The binder covers a patch of loops and short strands near the N-terminus of a Peribacillus phage portal protein, and reaches across to acidic residues on its helices. The target's sequence is: MKLAYKYDKNTLQYVPGGDILLNDNDPIPKWYTDNPPVTTGGQGMYKPKFVNGLWEEASENTIPIPPVLPKTEMEILQEDNLALKMAIAEMAEKIESEKIEMMLAVAELAELIKGGA

The binder is an antibody Fv, which starts as: VH: DVQLQESGPSLVKPSQTLSLTCSVTGDSITSGEWSWIRKFPGNRLEYMGYVDQDGDTYYNPSLKSRISITRDTSKNQYYLDLNSVTTEDTATYYCANGNGEYWGQGTLVTVSA VL: DIVLTQSPATLSVTPGNSVSLSCRASQSVGVDLHWYQQKSHESPRLLIKYVTMRQSGIPSRFRGRGRGTRFRLSINSVETEDFGMYFCQQDLDDPETFGGGTKLEIK

Here is the predicted structure of the unmutated complex.
Amino acid sequence: MKLAYKYDKNTLQYVPGGDILLNDNDPIPKWYTDNPPVTTGGQGMYKPKFVNGLWEEASENTIPIPPVLPKTEMEILQEDNLALKMAIAEMAEKIESEKIEMMLAVAELAELIKGGA
Amino acid sequence: DVQLQESGPSLVKPSQTLSLTCSVTGDSITSGEWSWIRKFPGNRLEYMGYVDQDGDTYYNPSLKSRISITRDTSKNQYYLDLNSVTTEDTATYYCANGNGEYWGQGTLVTVSA
Amino acid sequence: DIVLTQSPATLSVTPGNSVSLSCRASQSVGVDLHWYQQKSHESPRLLIKYVTMRQSGIPSRFRGRGRGTRFRLSINSVETEDFGMYFCQQDLDDPETFGGGTKLEIK
């Protein structure tokens, strides 16, 4: 498993929350890099921009916004698990709705057999 | 303040080449991707292709044998050529930057005999 | 090609009510899913980039959520200026593709 980091195709800035988890043999998609946007000490970079294969940190000397640390593999997997749980819940609601419709159709048919035949 | 403006003919005959120009102000076309998109009658949008910061192009396979996107960095313009048009190419054509933040106003091109 | 399926095709709503628009991708697009608004005789307007990132000048009543293959655009307390077409778009995989759109109209 390897991480890939998204940058915007016009601004070249790191897109926080755009990290994806790939298999080791998967090709890196366009506008992604496997080079993490972190300092040598593993800290987040201030407004990193991906230029010539490297992340450049913005040099703000005023009140900068905090550096953004990319998500870990565990955090991405946890988000995927939540999304799957939500999809399962949505499917369960759909199944229950279709079950109710079927029960109503069966009840209507039963009434027709009793009364109309 | 980035602005894009499409220009070109509004009427093209079948079998001819549709040629459009996108003029960009407020940003350089040597930065990022620059795209062509069209909207058919009935509100269907089709991504046609782009030219990137290195001058490399991508074309939608549905158009690959007929489409060409070129640029002139000295004029800060990029161009669409669509060959061998039919009435099915009647659409509103837009230019836009690659991340979709800025769009031109669109130009309706009708292909009719 | 990644197919984006939007539902419903038409959504009728009384101003002041809230709505949710669905976009479903045929394969994962990660966070490379964007939302556009297009009113009659106008160019598409980028509302939300990368699923959740509201663009400058877009009211906070617009919210995006989702990941992977399932995405929603919520509009809380719809205003009269919100009526028009809404498109999702992916740019993870070439060719970039758009959904078929949802028309938001007054009930």

Residues marked HC (heavy chain) or LC (light chain) are the binder's, and unmarked ones are the target's. Numbering runs sequentially along each chain rather than by an antibody scheme. Every structure and every shift in binding here is computed, not measured.

At the outset, HC Glu33, LC Asp91 and LC Glu96 form salt bridges with Lys9, LC Asp32 pairs with Lys6, and HC CDR3 hydrogen-bonds to the loop from Asp8 to Asn10. This design is the first incumbent, the best so far, on which each variant is built.

## Variant 1

With HC glycine 98 to arginine and LC glutamate 96 to tryptophan, is the target predicted to be held as well as before?

Prediction: No, less well. No reliable binding arrangement emerges, so only the old contacts offer clues. HC Gly98 bonds through its backbone to Lys9 and Asn10, and LC Glu96 pairs with Lys9. Adding bulk and positive charge while removing an acid probably suits that lysine poorly.

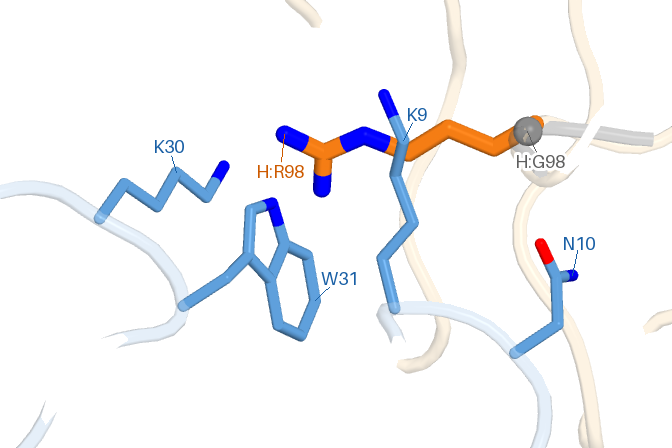
HC glycine 98 to arginine, overlaid on the earlier pose near Lys9 and Asn10, with the old side chain gray, the new orange and target residues blue. In every panel, a dashed line is a polar contact in that particular model; the text follows the consensus of the predictions, so the two can differ.

## Variant 2

Do HC asparagine 99 to leucine and LC aspartate 91 to glutamate make modelled binding tighter or looser?

Prediction: Looser. The placement is again uncertain. Leucine cannot reproduce the side-chain hydrogen bond from HC Asn99 to Asp8, and the longer acid may meet Lys9 awkwardly.

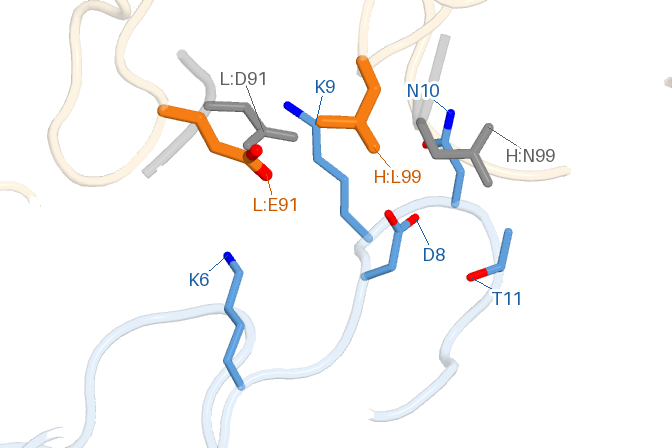
HC asparagine 99 to leucine and LC aspartate 91 to glutamate near Asp8, Lys9 and Asn10.

## Variant 3

Would dropping the variant with HC glutamate 33 to isoleucine and LC aspartate 91 to tryptophan mean missing a better predicted binder?

Prediction: No, it binds about the same. Both positions give up salt bridges with Lys9 and rest against it instead, while HC 33 loses Lys30 and Trp31. Lysine's long hydrocarbon stem may offer enough nonpolar contact to compensate.

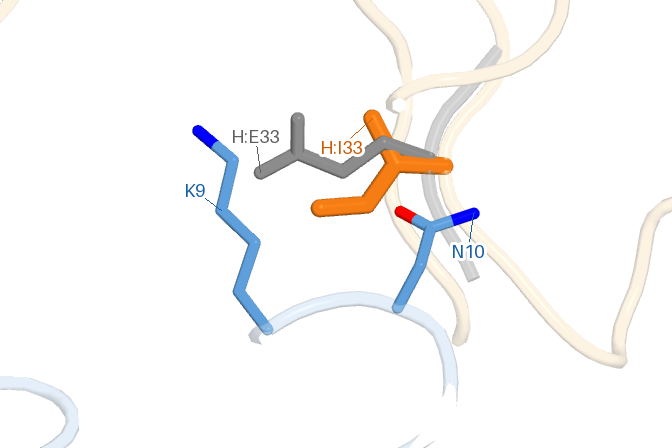
HC glutamate 33 to isoleucine beside Lys9 and Asn10, with the old binder overlaid on the new pose.

## Variant 4

Is computed binding better after HC serine 31 to threonine and LC leucine 92 to valine, or not?

Prediction: Not better; about level. HC 31 only grazes Asn10 either way. The shorter LC Val92 no longer reaches Tyr32, and some HC contacts with Lys30 and Trp31 lapse, suggesting that these contribute little here.

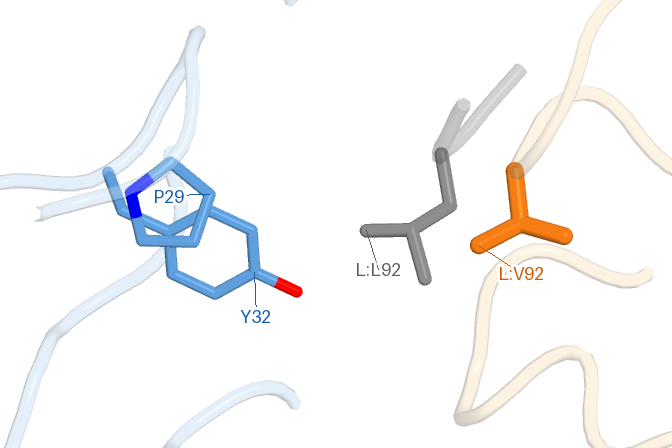
LC leucine 92 to valine near Pro29 and Tyr32.

## Variant 5

What would you expect HC asparagine 99 to histidine and LC leucine 92 to methionine to do to binding?

Prediction: Probably weaken it. The complex cannot be modelled with confidence. A ring may fit poorly where HC Asn99 nestles against Asp8 and Asn10, though replacing the leucine beside Tyr32 could also matter.

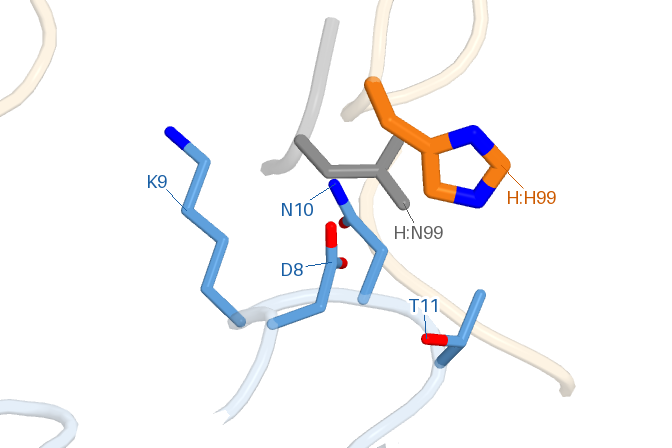
HC asparagine 99 to histidine beside Asp8 and Asn10.

## Variant 6

After LC glycine 30 to tyrosine and LC glutamine 55 to glutamate, does the model hold the target as well as before?

Prediction: Yes, and far better. Where glycine makes no lasting contact, LC Tyr30 in CDR1 lies against Ile20, Leu22 and Pro29. LC 55 stays off the target, so covering this hydrophobic patch is the likelier cause, despite some lost HC contacts with Lys30 and Trp31. Both changes enter the incumbent.

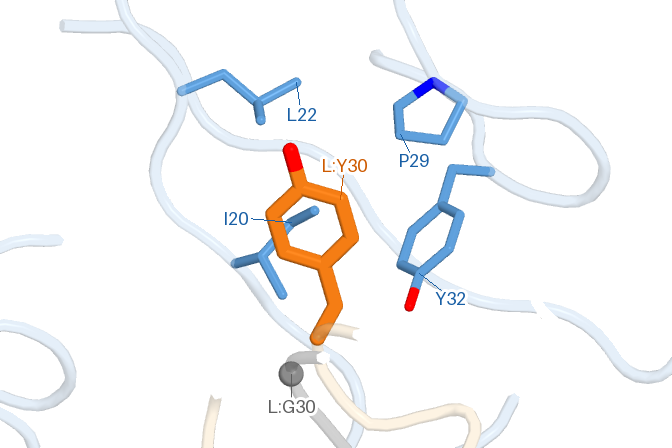
LC glycine 30 to tyrosine among Ile20, Leu22 and Pro29.

## Variant 7

Is predicted binding tighter or looser with HC glutamate 33 to glutamine, HC tyrosine 58 to phenylalanine and LC tyrosine 30 to phenylalanine?

Prediction: Neither; it is about the same. LC Phe30 covers the same patch, suggesting that the ring matters more than the hydroxyl. HC Gln33 gives up the Lys9 salt bridge without evident cost, and HC 58 remains clear of the target.

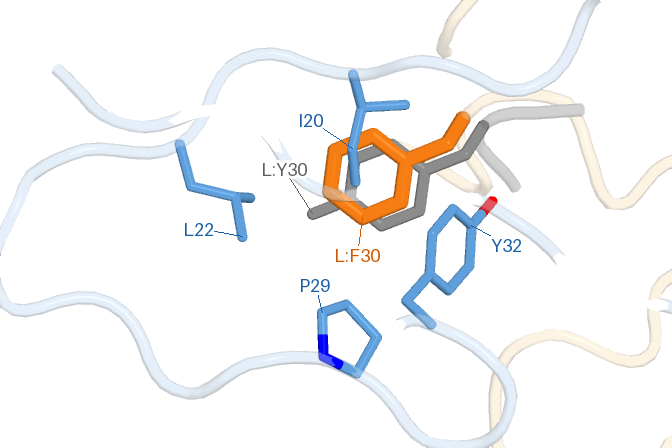
LC tyrosine 30 to phenylalanine beside Ile20, Leu22 and Pro29.

## Variant 8

Would skipping LC leucine 92 to glutamate with LC glutamate 96 to glutamine forfeit a better predicted binder?

Prediction: No, binding declines. Neutral LC Gln96 merely brushes Lys9 where glutamate forms a salt bridge. LC Glu92 brings a charge near nonpolar Pro29 and loses a faint contact with Tyr32. Either could be responsible.

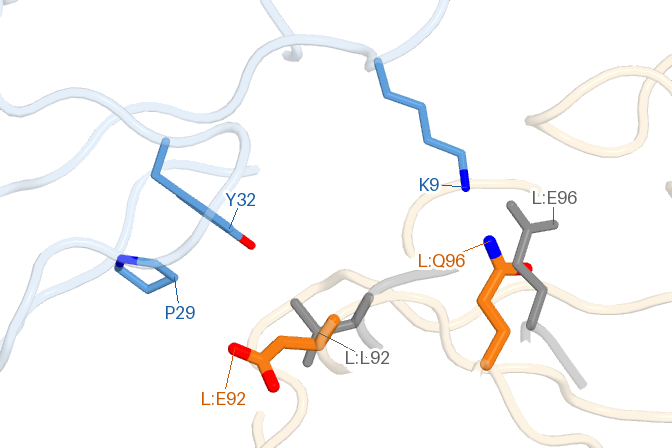
LC leucine 92 to glutamate and LC glutamate 96 to glutamine near Lys9, Pro29 and Tyr32.

## Variant 9

Do HC glutamate 33 to leucine and LC valine 31 to lysine improve computed binding, or not?

Prediction: They do. HC Leu33 trades the Lys9 salt bridge for nonpolar contact with Lys9 and Trp31, plus a backbone bond to Asn10. LC Lys31 reaches beyond valine's contact with Gly18, bonding to the backbone of Gly17 and Asp19, touching Ile20 and pairing with Glu79. HC Gln53 also gains bonds to the Lys9 and Asn10 backbone. The credit cannot be divided, and both changes carry forward.

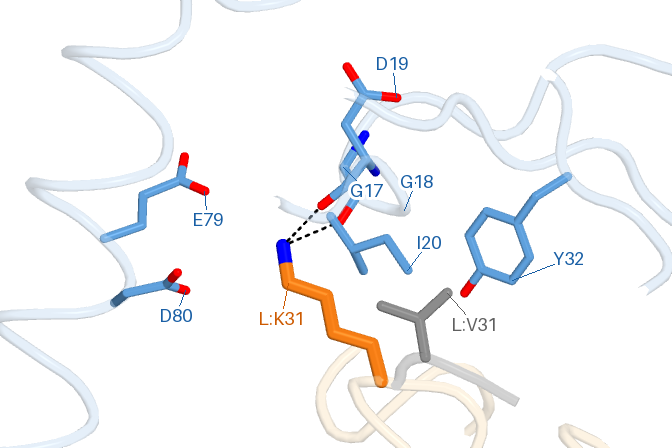
LC valine 31 to lysine near Gly17, Asp19, Ile20 and Glu79.

## Variant 10

What effect on binding would you expect from HC leucine 33 to isoleucine and LC aspartate 32 to glutamate?

Prediction: A large weakening. HC Ile33 still touches Lys9 and Trp31 but loses the backbone bond to Asn10, and HC Gln53 leaves Leu12. LC Glu32 retains the bonds to Lys6 and Tyr32. These modest differences do not fully explain the drop.

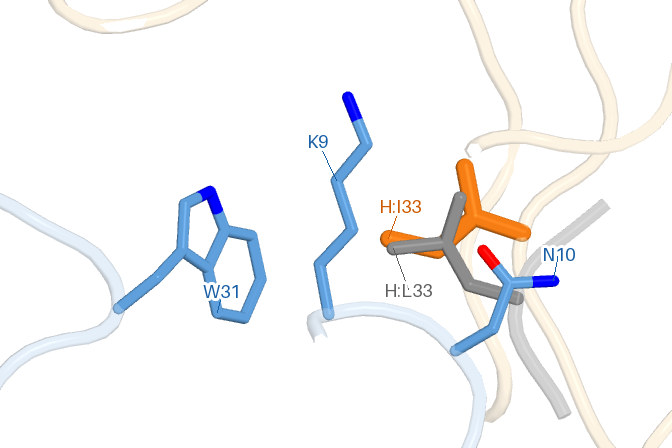
HC leucine 33 to isoleucine beside Lys9, Asn10 and Trp31.

## Variant 11

With LC aspartate 32 to glutamate and LC methionine 53 to valine, is the predicted hold as good as the incumbent's?

Prediction: No, it is weaker. Valine falls short of Val15 and Gly17, which methionine touches, and HC Asn99 loosens against Asp8 and Asn10. LC Glu32 again keeps its partners, but its presence in two setbacks hints that the extra length is unwelcome.

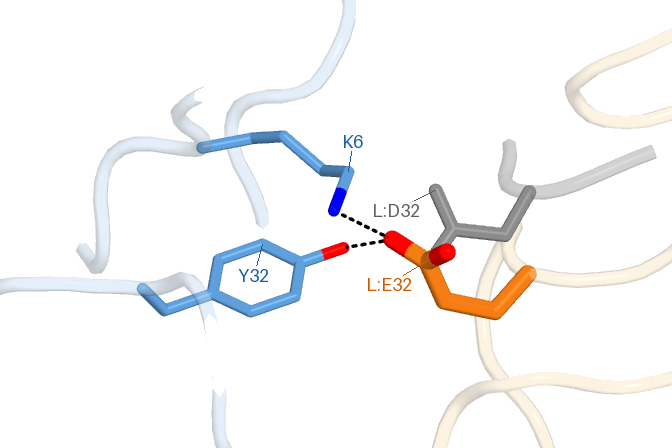
LC aspartate 32 to glutamate beside Lys6 and Tyr32.

## Variant 12

Do HC glycine 32 to glutamate and HC glutamine 53 to leucine tighten or loosen modelled binding?

Prediction: They loosen it. HC Glu32 gains a hydrogen bond to Asn10, but HC Leu53 loses glutamine's contact with Leu12 and its bonds to the Lys9 and Asn10 backbone. That exposed backbone seems to need a polar partner.

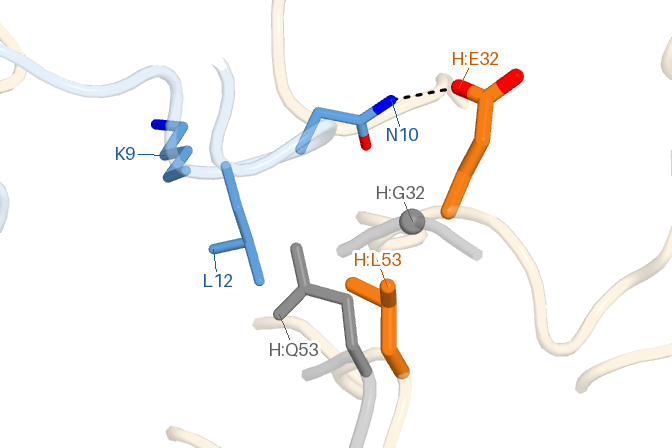
HC glycine 32 to glutamate and HC glutamine 53 to leucine near Lys9, Asn10 and Leu12.

## Variant 13

Would omitting the combination of LC tyrosine 30 to glutamine, LC lysine 31 to arginine and LC aspartate 91 to asparagine mean missing a predicted gain?

Prediction: No, binding falls sharply. No trustworthy complex emerges. The variant removes the ring over Ile20 and Leu22, enlarges the side chain reaching Glu79 and neutralizes an acid facing Lys9, any of which could contribute.

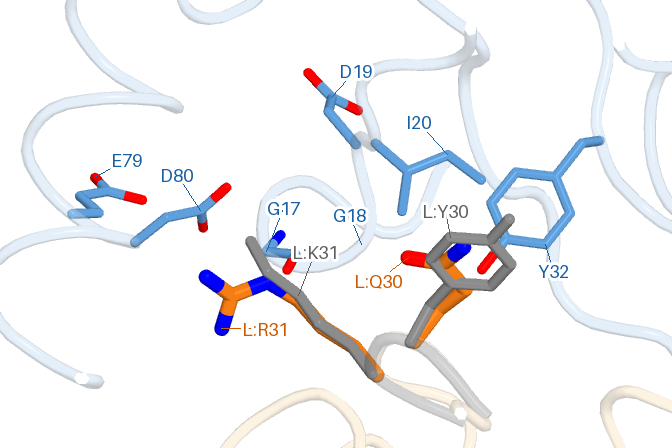
LC tyrosine 30 to glutamine and LC lysine 31 to arginine near Asp19, Ile20 and Glu79.

## Variant 14

Is computed binding better after HC asparagine 99 to lysine and LC leucine 92 to phenylalanine, or not?

Prediction: Not; it is much worse. LC Phe92 adds Tyr32 to leucine's contact with Pro29. HC Lys99 touches Asp8 and Asn10, but loses the hydrogen bond to Asp8 and forms no salt bridge. HC Gln53 and LC Lys31 also shed contacts, perhaps because the long lysine at HC 99 unsettles the fit.

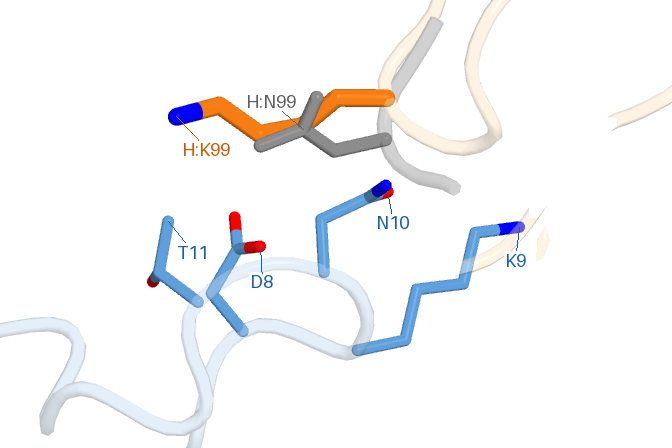
HC asparagine 99 to lysine beside Asp8, Lys9 and Asn10.

## Variant 15

How would you expect binding to respond to HC glycine 32 to lysine, HC leucine 33 to glutamine and LC lysine 31 to isoleucine?

Prediction: It probably weakens. HC Lys32 only skims Asn10, and HC Gln33 keeps the backbone bond but loses leucine's nonpolar contact with Lys9 and Trp31. LC Ile31 exchanges lysine's polar network for contact with Gly18. No single change can be blamed.

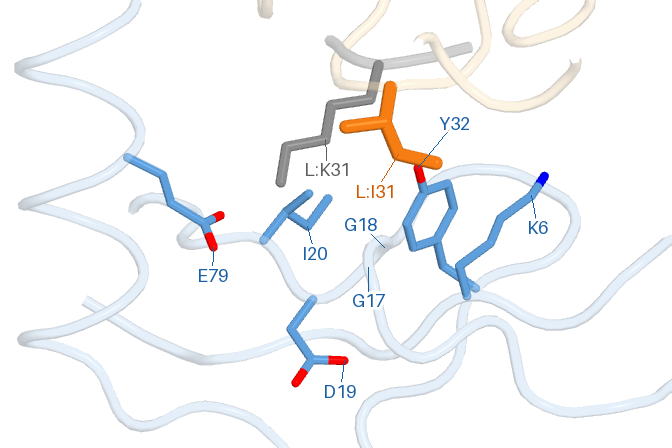
LC lysine 31 to isoleucine near Gly18, Asp19 and Glu79.

## Variant 16

Given HC glycine 98 to tyrosine, HC asparagine 99 to glutamine and LC tyrosine 30 to isoleucine, does the predicted hold stay as firm?

Prediction: No, it is far weaker. The binder's position cannot be settled. Larger residues may crowd HC CDR3 against the Asp8 to Asn10 loop, while isoleucine may cover Ile20 and Leu22 less well than a ring.

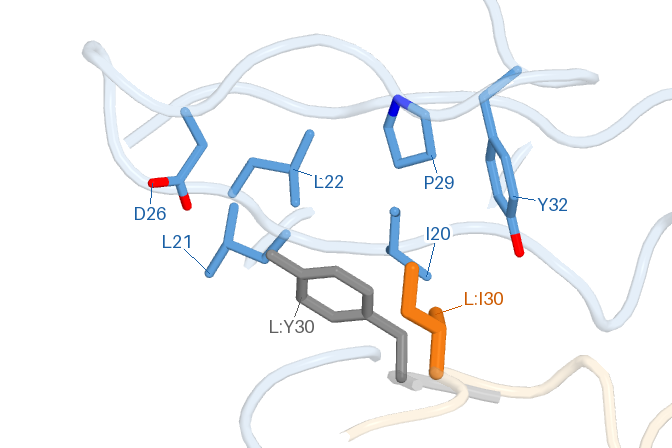
LC tyrosine 30 to isoleucine near Ile20, Leu22 and Pro29.

## Variant 17

Is modelled binding tighter or looser with LC lysine 31 to isoleucine, LC arginine 54 to leucine and LC leucine 92 to phenylalanine?

Prediction: Tighter. LC Phe92 spans Pro29 and Tyr32, LC Ile31 settles against Gly18 in place of lysine's polar bonds, and LC 54 stays off the target. LC Tyr50 takes over hydrogen bonding to Asp8 from HC Asn99, while LC Tyr30 loses Leu22. Added nonpolar contact may explain the gain, but the LC 31 and LC 92 changes also appear in variants 15 and 14, so their partners evidently matter. All three changes are kept.

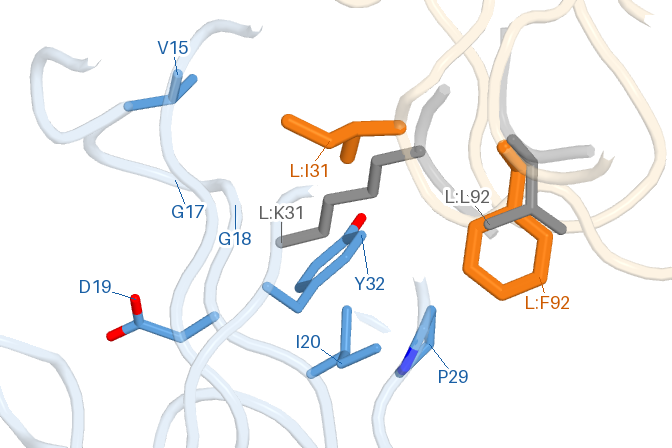
LC lysine 31 to isoleucine and LC leucine 92 to phenylalanine near Gly18, Pro29 and Tyr32.

## What the target wants

Variant 17 is the best design overall, predicted to bind far better than the start, with moderate confidence in its interface. It differs from the start at HC Leu33 and LC Tyr30, Ile31, Glu55, Leu54 and Phe92: VH: DVQLQESGPSLVKPSQTLSLTCSVTGDSITSGLWSWIRKFPGNRLEYMGYVDQDGDTYYNPSLKSRISITRDTSKNQYYLDLNSVTTEDTATYYCANGNGEYWGQGTLVTVSA VL: DIVLTQSPATLSVTPGNSVSLSCRASQSVYIDLHWYQQKSHESPRLLIKYVTMLESGIPSRFRGRGRGTRFRLSINSVETEDFGMYFCQQDFDDPETFGGGTKLEIK

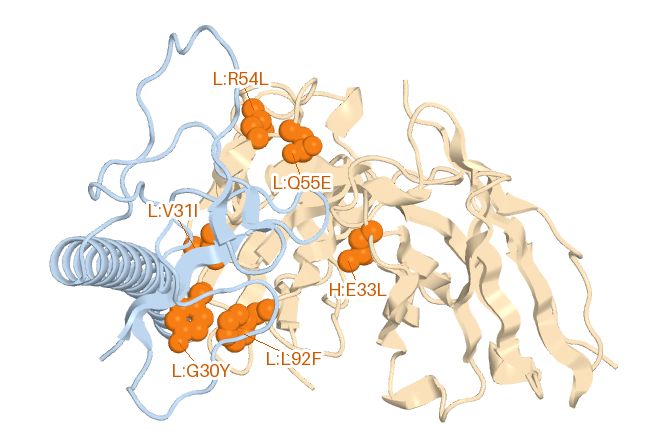
The final complex, with the target pale blue, the binder pale orange and side chains that differ from the start as orange spheres.

The predictions favor nonpolar cover around a charged center: an aromatic ring at LC 30 against Ile20, phenylalanine at LC 92 over Pro29 and Tyr32, and leucine at HC 33 against Lys9 and Trp31. LC 31 can take lysine or isoleucine, depending on the accompanying changes.

They also favor keeping acids opposite the target's lysines, with LC Asp32 at Lys6 and LC Glu96 and Asp91 at Lys9, although LC 91 tolerates tryptophan in one pairing. HC Gln53 supplies a polar partner for the loop backbone, and framework LC Arg65 and Arg67 meet Glu90 and Asp80 on the helices.

They argue against enlarging HC Gly32 or Gly98, replacing HC Asn99, lengthening LC Asp32 or losing the ring at LC 30. Since every variant combines changes, each of these preferences remains an inference.